# Reading an antibody interface on a DNA-packaging protein

The surface covered here is mostly helical, with a loop alongside, and mixes charged side chains with hydrophobic ones. It belongs to a DNA-packaging protein from Hyphomicrobiales, possibly one domain of it, and the binder is an antibody Fv.

Target: MSVSLDLLKSQMNLTGTDDDALLSHKIAAAEQWISDQIGKDLAEIDPMPATLTEAVLQLAAAWYEQREAVLIGIGANEVPFGVRDLIRPYREWVL

Starting design: VH: EVQLEESGGGLVTPGGSLRLSCAASGYTFSSYVMSWVRQTPEKRLEWVAFITSRRGRTSYPDTVKGRFTISRDDAKNTLYLQMSSLQSEDTAMYYCTRLDDITGDYWGRGTTLTVSS VL: QAVVTQESALTTSPGETVTLTCRSSTGAIALYNLVNWVQEKPDHLFTGLIGAFEIRGAGVPVRFSGSLIGGKAALTITGAQTEDEAIYFCALATNGQWVFGGGTKLTVL

Predicted complex (target, then binder):
């Protein structure tokens, strides 16, 4: 997990620990989704560009807030448009 | 303690109708996605319906779409499954479940539906 | 439509580590897919064990762990106990649907 839980919690103004396991999962899921979209494992990108860090944070936050959509199998297919814009420059060419 | 208690199962002839109920307690019912899952005589689990907490978004597999309706009454902490046009393939034990990815799913003890001539 | 496949049966012994797997016909399962694990004991007693691949339900023993390995969801029991003899189902959330695997009967001898 390249993006820290504390950074996500700070961005979302979360102060408790009750959802830490769920939030960590949302970060890992967001990192995998973005890696799949750009065709490159985020763990192999060093240093991590600020725009990709922001994409992970936005997506993890959105999936956390849309918890019901994830529980019923819709959330993985619906991402904020801002996230798609942030990751577009990093997509590898696929012919 | 989370408790889910199903009721309303029974013996129905093909083409008939029946309504299942699930009484929920021990948690804030209105905050959770609720669902119905059935176990067939062959021991297969099949998801039947879910309903979300906000505005009650519903979903069904094609096998029951148009015949079954899930609903909830948050004031009574009760989940419902209205079933119509019942067929022998609908014979199963029906379970009320609460979906949660932090505490895991909670399941009731089930209520039996038998569709037989 | 996705078909979710599990081992039909596995046998282990008390104290051993056993891993059950859950695979989708539509391809590798990713972390952004959702997989839950459920235990069935006699007499129709269903208990949610794992949500979101790895999050243990309240009161679930720590010997149960969930993971994603090589595109398959996995349930690992570290130090199996005789009371773990049960049927274990995985459920995959996809495209507004939940799909259950056929279940794995675990025997602990």
């Amino acid at each position: 997990m390249s993006v820290s839980l504390d950074l996500l919690k700070s961005q979302m103004n979360l102060t408790g620990t009750d959802d830490d396991a769920l939030l960590s999962h949302k970060i890992a899921a967001a990192e995998q989704w973005i890696s799949d979209q750009i065709g490159k494992d985020l763990a192999e990108i060093d240093p991590m560009p600020a725009t990709l860090t922001e994409a992970v944070l936005q997506l993890a936050a959105a999936w956390y807030e849309q918890r019901e959509a994830v529980l019923i199998g819709i959330g993985a297919n619906e991402v904020p448009f801002g996230v798609r814009d942030l990751i577009r420059p990093y997509r590898e060419w696929v012919l | 303690e989370v408790q889910l208690e199903e009721s309303g199962g029974g013996l129905v002839t093909p083409g008939g109708s029946l309504r299942l109920s699930c009484a929920a307690s021990g948690y804030t019912f209105s905050s959770y996605v609720m669902s119905w899952v059935r176990q067939t005589p062959e021991k297969r689990l099949e998801w039947v319906a879910f309903i979300t907490s906000r505005r009650g978004r519903t979903s069904y597999p094609d096998t029951v779409k148009g015949r079954f309706t899930i609903s909830r009454d948050d004031a009574k902490n009760t989940l419902y499954l209205q079933m119509s046009s019942l067929q022998s393939e609908d014979t199963a034990m029906y379970y009320c479940t609460r979906l949660d990815d932090i505490t895991g799913d909670y399941w009731g003890r089930g209520t039996t539906l038998t569709v037989s001539s | 439509q996705a078909v979710v496949t599990q081992e039909s049966a596995l046998t282990t012994s008390p104290g051993e580590t056993v891993t059950l797997t859950c695979r989708s016909s539509t391809g590798a399962i990713a972390l952004y897919n959702l997989v839950n694990w459920v235990q069935e004991k006699p007499d129709h007693l269903f208990t949610g064990l794992i949500g979101a691949f790895e999050i243990r339900g309240a009161g679930v023993p720590v010997r149960f762990s969930g993971s994603l390995i090589g595109g398959k969801a996995a349930l690992t029991i570290t130090g199996a106990q005789t009371e773990d003899e049960a049927i274990y189902f995985c459920a995959l959330a996809t495209n507004g649907q939940w799909v259950f695997g056929g279940g794995t009967k675990l025997t602990v001898l």

All structures and effects come from computation, with no experimental measurement. Binder residues carry HC (heavy chain) or LC (light chain) and are numbered sequentially along each chain; unprefixed residues are the target's. Each design is compared with the template, the best design so far.

## Contacts from both chains

What does HC D101S with LC L31P+E54K+Q97R do? The modelled interaction becomes much weaker. No reliable pose emerges. In the template, HC Asp101 forms salt bridges with Lys26 and Arg67, and LC Leu31 rests on Ala28, Ala29 and Gln32. Losing the charge or the packing could matter.

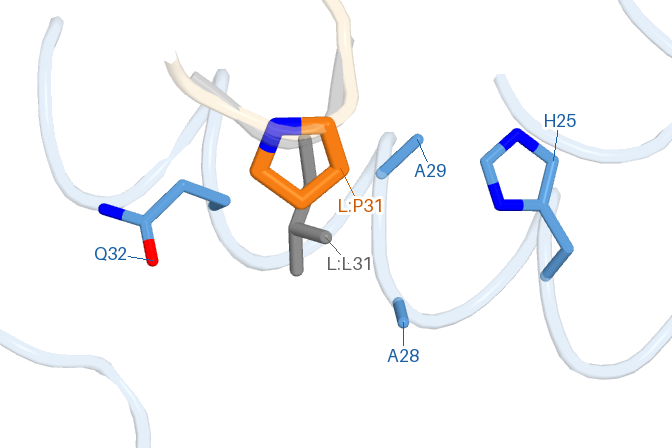
LC L31P beside His25, Ala28, Ala29 and Gln32, with the old side chain gray, the new one orange and target residues blue. The close-ups each come from a single predicted structure, whose polar contacts are dashed; the text goes by what most predictions agree on, which may be fewer bonds.

How does LC Y32V+W98M fare? It weakens the modelled interaction. LC Tyr32 lies against Ala29, Gln32, Trp33 and Trp63 and hydrogen-bonds to Asp36, whereas the short valine reaches only Trp63 and Ala76. Methionine also loses the hydrogen bond from LC Trp98 to the Leu71 backbone. Both aromatics probably contribute.

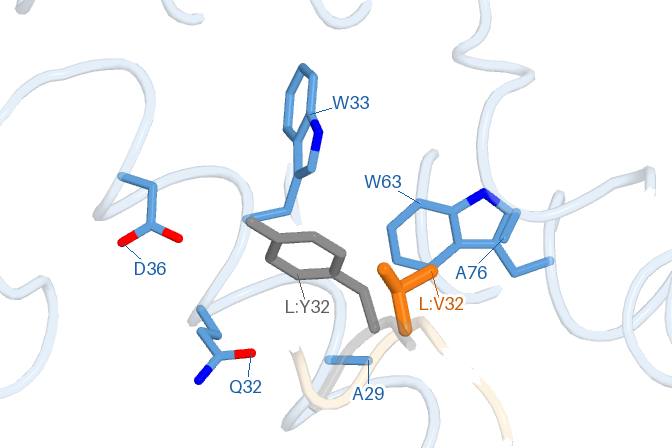
LC Y32V with Gln32, Trp33, Asp36 and Trp63.

What follows from LC L31F+Y32P? The modelled interaction weakens sharply. The pose shifts, putting phenylalanine against Asn77 and Glu78 and proline against Gly75. Both abandon the patch around Gln32, and the hydrogen bond to Asp36 goes.

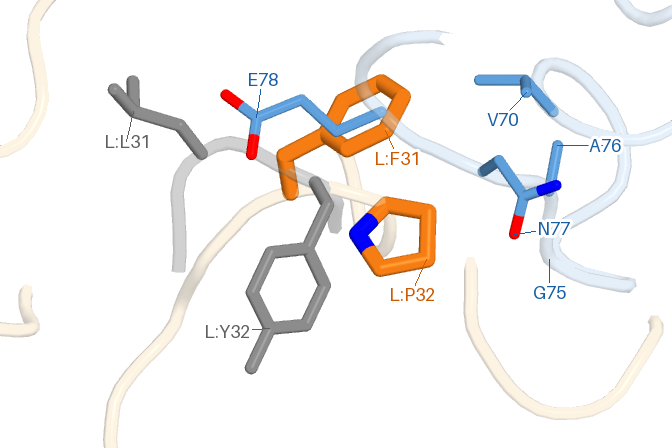
LC L31F+Y32P near Gly75, Asn77 and Glu78, with the old binder laid onto the new pose.

What about HC L99Q with LC A52G+E54N+A93D? The result is a far weaker modelled interaction. The complex has no dependable pose, although all four original residues only graze the target. One possible cause is polarity introduced near hydrophobic Val70 and Leu71.

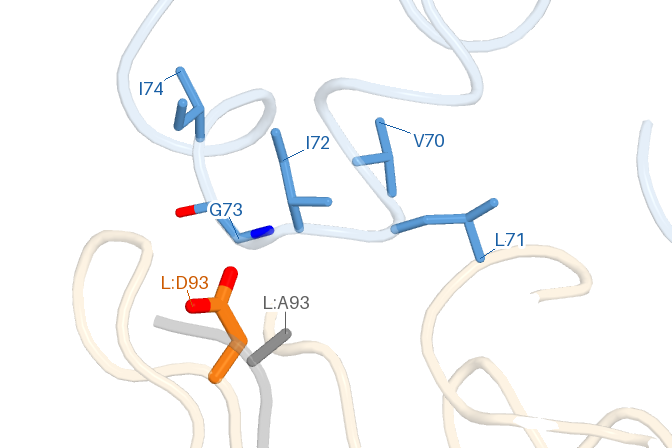
LC A93D near Val70, Leu71 and Gly73, laid onto the template's pose.

## The heavy-chain loops and their neighbours

What happens with HC F50S+S53K+I102K and LC L34I? The modelled interaction gets weaker. HC Lys102 gains a salt bridge with Asp19 but sits near the like-charged Arg67, which isoleucine packs against. LC Ile34 largely loses Leu71, and the HC Ser53 side-chain hydrogen bond to Glu68 disappears. These costs seem to outweigh the new bridge.

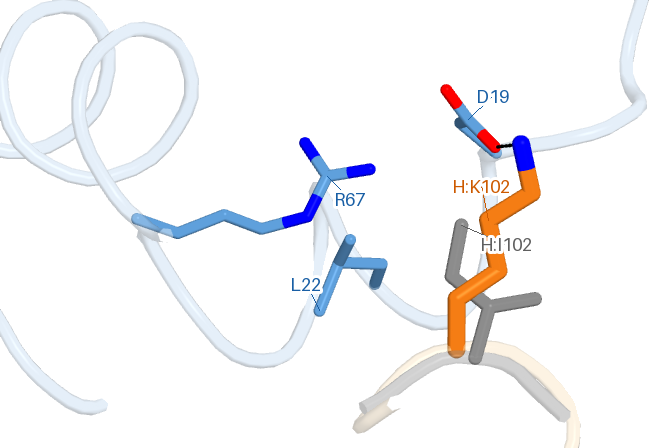
HC I102K with Asp19, Leu22 and Arg67.

What is the effect of HC D101E with LC T94S? The modelled interaction gets stronger, and this design becomes the template. The longer glutamate keeps Lys26, Leu22 and Leu71 and adds Val70, while LC position 94 stays peripheral. Extra reach may help, though neither substitution is tested alone. HC Asp100 and HC position 101 both lose their bridges to Arg67, so those appear dispensable.

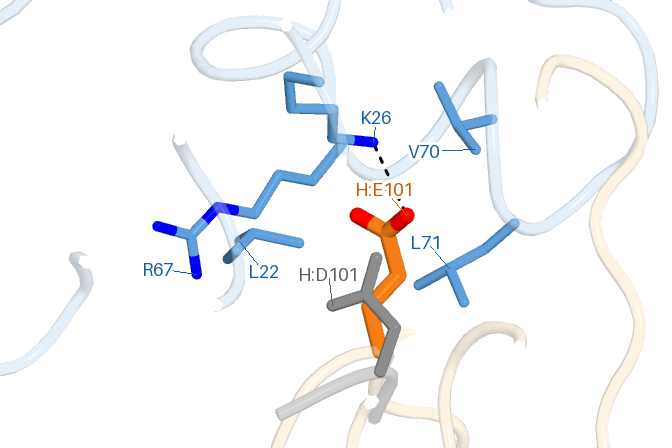
HC D101E with Leu22, Lys26, Arg67, Val70 and Leu71.

## Light-chain loops and the target's helix and loop

How does LC A93I+S94I compare? The modelled interaction is much weaker. No trustworthy pose is found. Both small residues only brush the target near Gly73, so two branched side chains might crowd the site or distort their own loop.

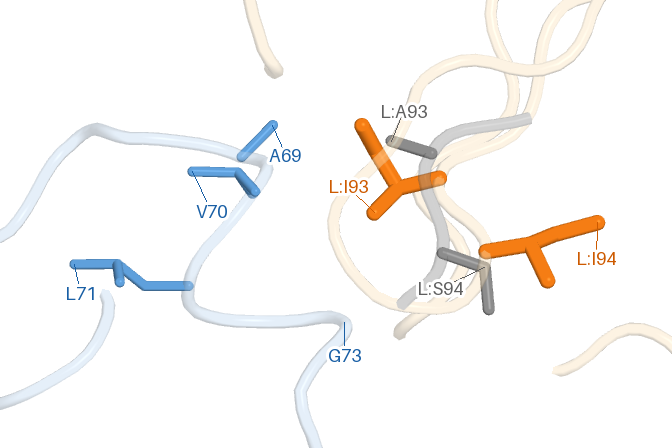
LC A93I+S94I near Val70, Leu71 and Gly73.

What does LC L31F+S94G do? It greatly weakens the modelled interaction. Without a reliable pose the cause is uncertain. LC Leu31 fits against His25, Ala28, Ala29 and Gln32, where a rigid ring may not settle, and glycine could loosen its loop.

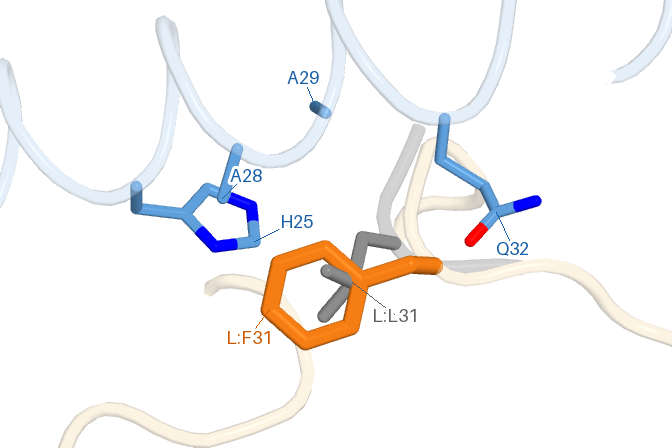
LC L31F with His25, Ala28, Ala29 and Gln32.

How about LC L31E+S94K? The modelled interaction weakens drastically. Again no pose is dependable. Glutamate would put a charge against two alanines, plausibly a poor exchange for leucine, while lysine's part is unclear.

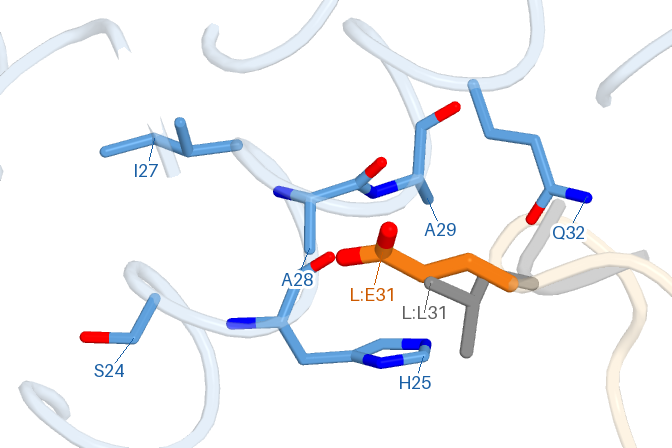
LC L31E near His25, Ala28, Ala29 and Gln32, laid onto the template's pose.

What comes of HC R57A with LC L31P? A much weaker modelled interaction results. Proline keeps Ala29 and Gln32 but loses His25, Ala28 and the backbone hydrogen bond to Gln32. Alanine gives up most contact with Ile72. The backbone bonds from LC Asn95 and LC Gly96 to Gly73 also vanish, and new contacts from HC Ser59 to Ile72 apparently cannot compensate.

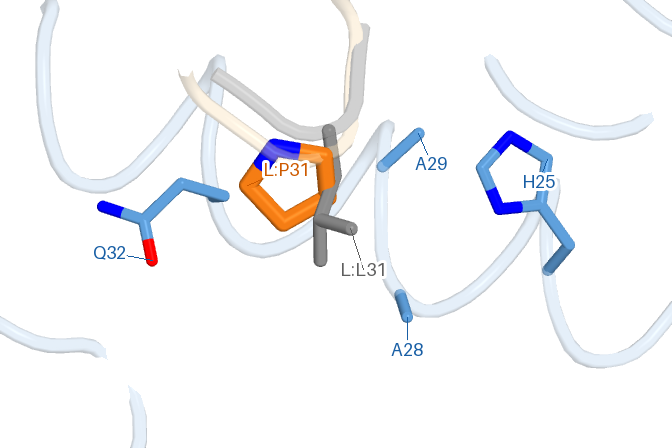
LC L31P with His25, Ala28, Ala29 and Gln32.

## Around Leu22 and Ile72

What happens with HC F50S+E101A? The modelled interaction gets far weaker. No convincing pose remains. Alanine cannot pair with Lys26 and offers little to Leu22, Val70 or Leu71, while serine removes a ring from Ile72. Either loss may contribute.

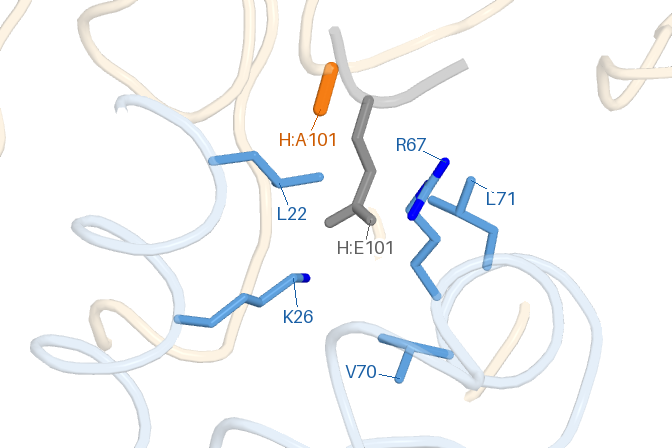
HC E101A with Leu22, Lys26, Val70 and Leu71.

How does HC F50V+S53N with LC F53L+I55V fare? The modelled interaction weakens. The valines keep their partners, Ile72 for HC and Ala21 and Leu22 for LC, but LC Leu53 hardly reaches His25, where phenylalanine packs. HC Asn53 retains the side-chain hydrogen bond to Glu68 and loses the backbone one. Thinner packing is a possible explanation.

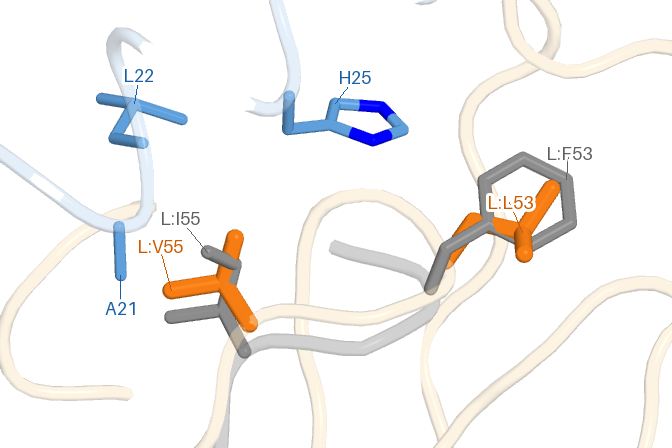
LC F53L+I55V with Ala21, Leu22 and His25.

What does HC I102L with LC A30R do? It strengthens the modelled interaction and is carried forward as the template. Leucine meets Leu22 just as isoleucine does. Where alanine only skims Gln32, arginine lies against it and forms a salt bridge with Asp36. That pairing is the likelier source of the gain, although it is not isolated.

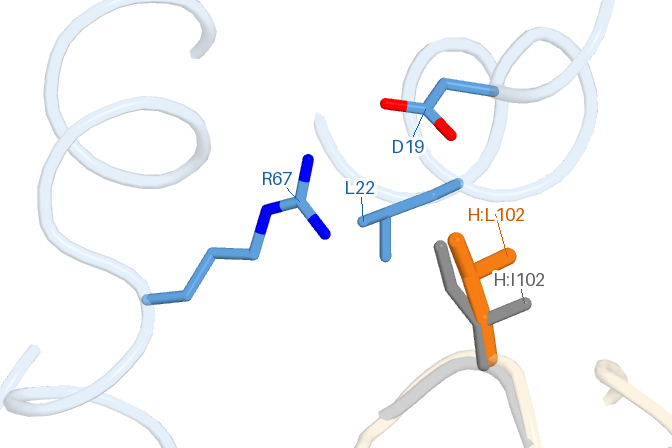
HC I102L with Asp19, Leu22 and Arg67.

## The Gly73 loop and the Gln32 patch

What follows from LC L34F+S94L+N95D+G96M? The modelled interaction grows stronger, making this the template. LC Phe34 covers Val70 and Leu71 as leucine does, and LC Leu94 remains marginal. LC Asp95 keeps the backbone hydrogen bond to Gly73, while that of LC position 96 moves to Ile72. The light chain gains contacts with His25 and Ala21, but HC Arg57 and HC Leu102 lose their packing. The contacts single out no one cause.

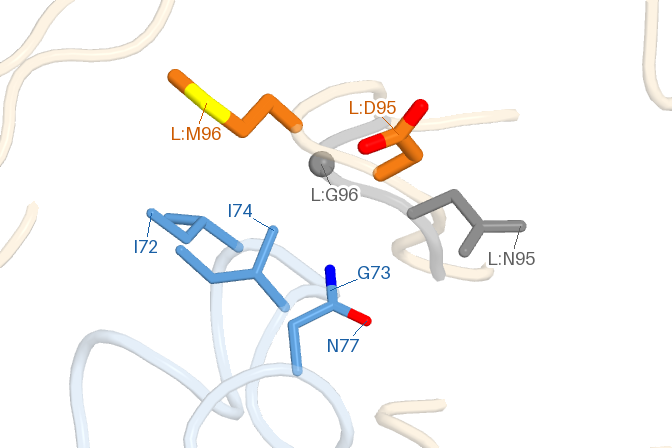
LC N95D+G96M with Ile72, Gly73, Ile74 and Asn77.

What is the effect of HC Y32E with LC L31V? The modelled interaction becomes far weaker. The shorter valine still meets Ala28, Ala29 and Gln32, but loses His25 and both backbone hydrogen bonds, to His25 and Gln32. Glutamate makes no lasting contact and might repel nearby Glu68, which loses its bond to the HC Ser53 backbone.

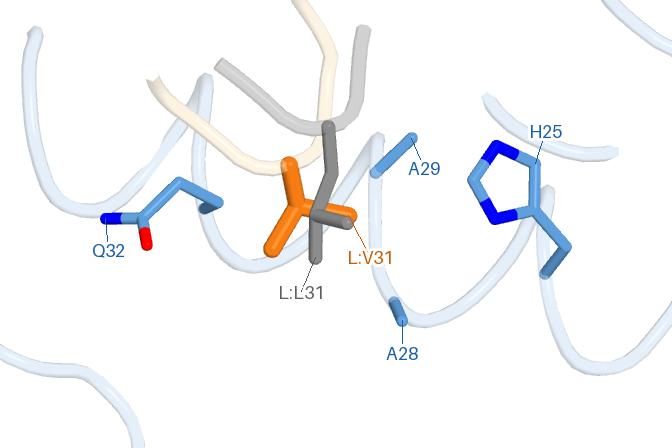
LC L31V with His25, Ala28, Ala29 and Gln32.

How does LC Y32H+L94Q compare? It leaves the modelled interaction much weaker. Histidine keeps Trp33, Trp63 and Ala76 but loses Gln32 and the hydrogen bond to Asp36, suggesting that a ring needs tyrosine's reach and hydroxyl here. Glutamine remains peripheral, and LC Glu54 and LC Ile55 lose contacts with His25.

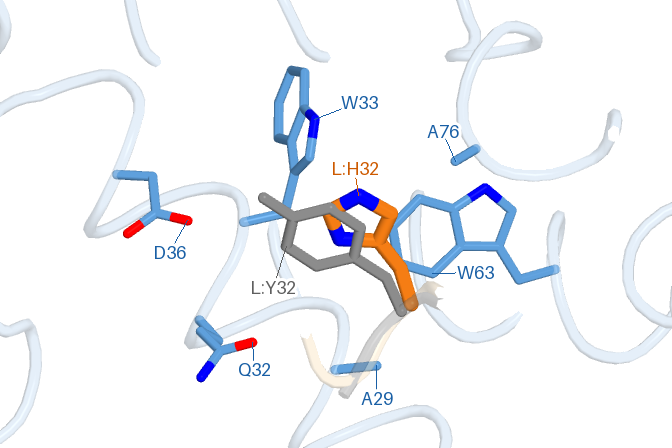
LC Y32H with Gln32, Trp33, Asp36 and Trp63.

What about HC S53G with LC L31D? The modelled interaction weakens greatly. No reliable pose is obtained. Glycine lacks the hydroxyl that bonds to Glu68, and aspartate would replace leucine's packing with a charge beside Ala28 and Ala29. Both are plausible costs.

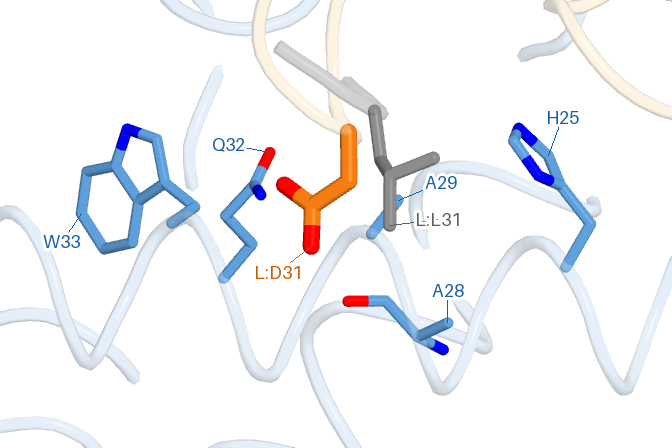
LC L31D near His25, Ala28, Ala29 and Gln32, laid onto the template's pose.

## What this surface asks of a binder

The best design carries HC D101E+I102L and LC A30R+L34F+T94L+N95D+G96M. Its interface is confidently predicted, and its modelled interaction is far stronger than the starting design's.

Final design: VH: EVQLEESGGGLVTPGGSLRLSCAASGYTFSSYVMSWVRQTPEKRLEWVAFITSRRGRTSYPDTVKGRFTISRDDAKNTLYLQMSSLQSEDTAMYYCTRLDELTGDYWGRGTTLTVSS VL: QAVVTQESALTTSPGETVTLTCRSSTGAIRLYNFVNWVQEKPDHLFTGLIGAFEIRGAGVPVRFSGSLIGGKAALTITGAQTEDEAIYFCALALDMQWVFGGGTKLTVL

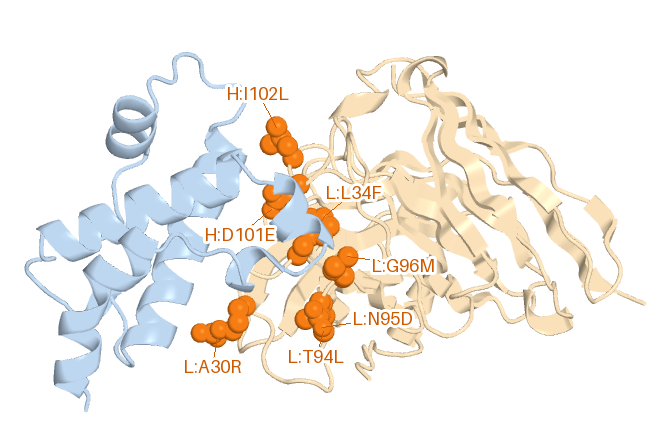
The final complex, with the target pale blue, the binder pale orange and side chains that differ from the start as orange spheres.

Because substitutions always come in groups, preferences at single positions are inferences. On the helical face, the predictions favor leucine at LC 31 against His25, Ala28, Ala29 and Gln32, and tyrosine at LC 32 against Trp33 and Trp63. Asp36 is served by that tyrosine's hydroxyl and by arginine at LC 30. Glutamate at HC 101 pairs with Lys26 while reaching Leu22, Val70 and Leu71.

Elsewhere they favor aromatics at HC 50, LC 34 and LC 53, covering Ile72, Leu71 and His25 respectively, and serine at HC 53 for Glu68. The target's backbone from Leu71 to Gly73 takes hydrogen bonds from LC Trp98 and the main chain of LC 95 and 96.

The predictions argue against replacing LC Leu31 or LC Tyr32, removing the acid at HC 101, putting bulk or charge at LC 93, or placing a positive charge beside Arg67.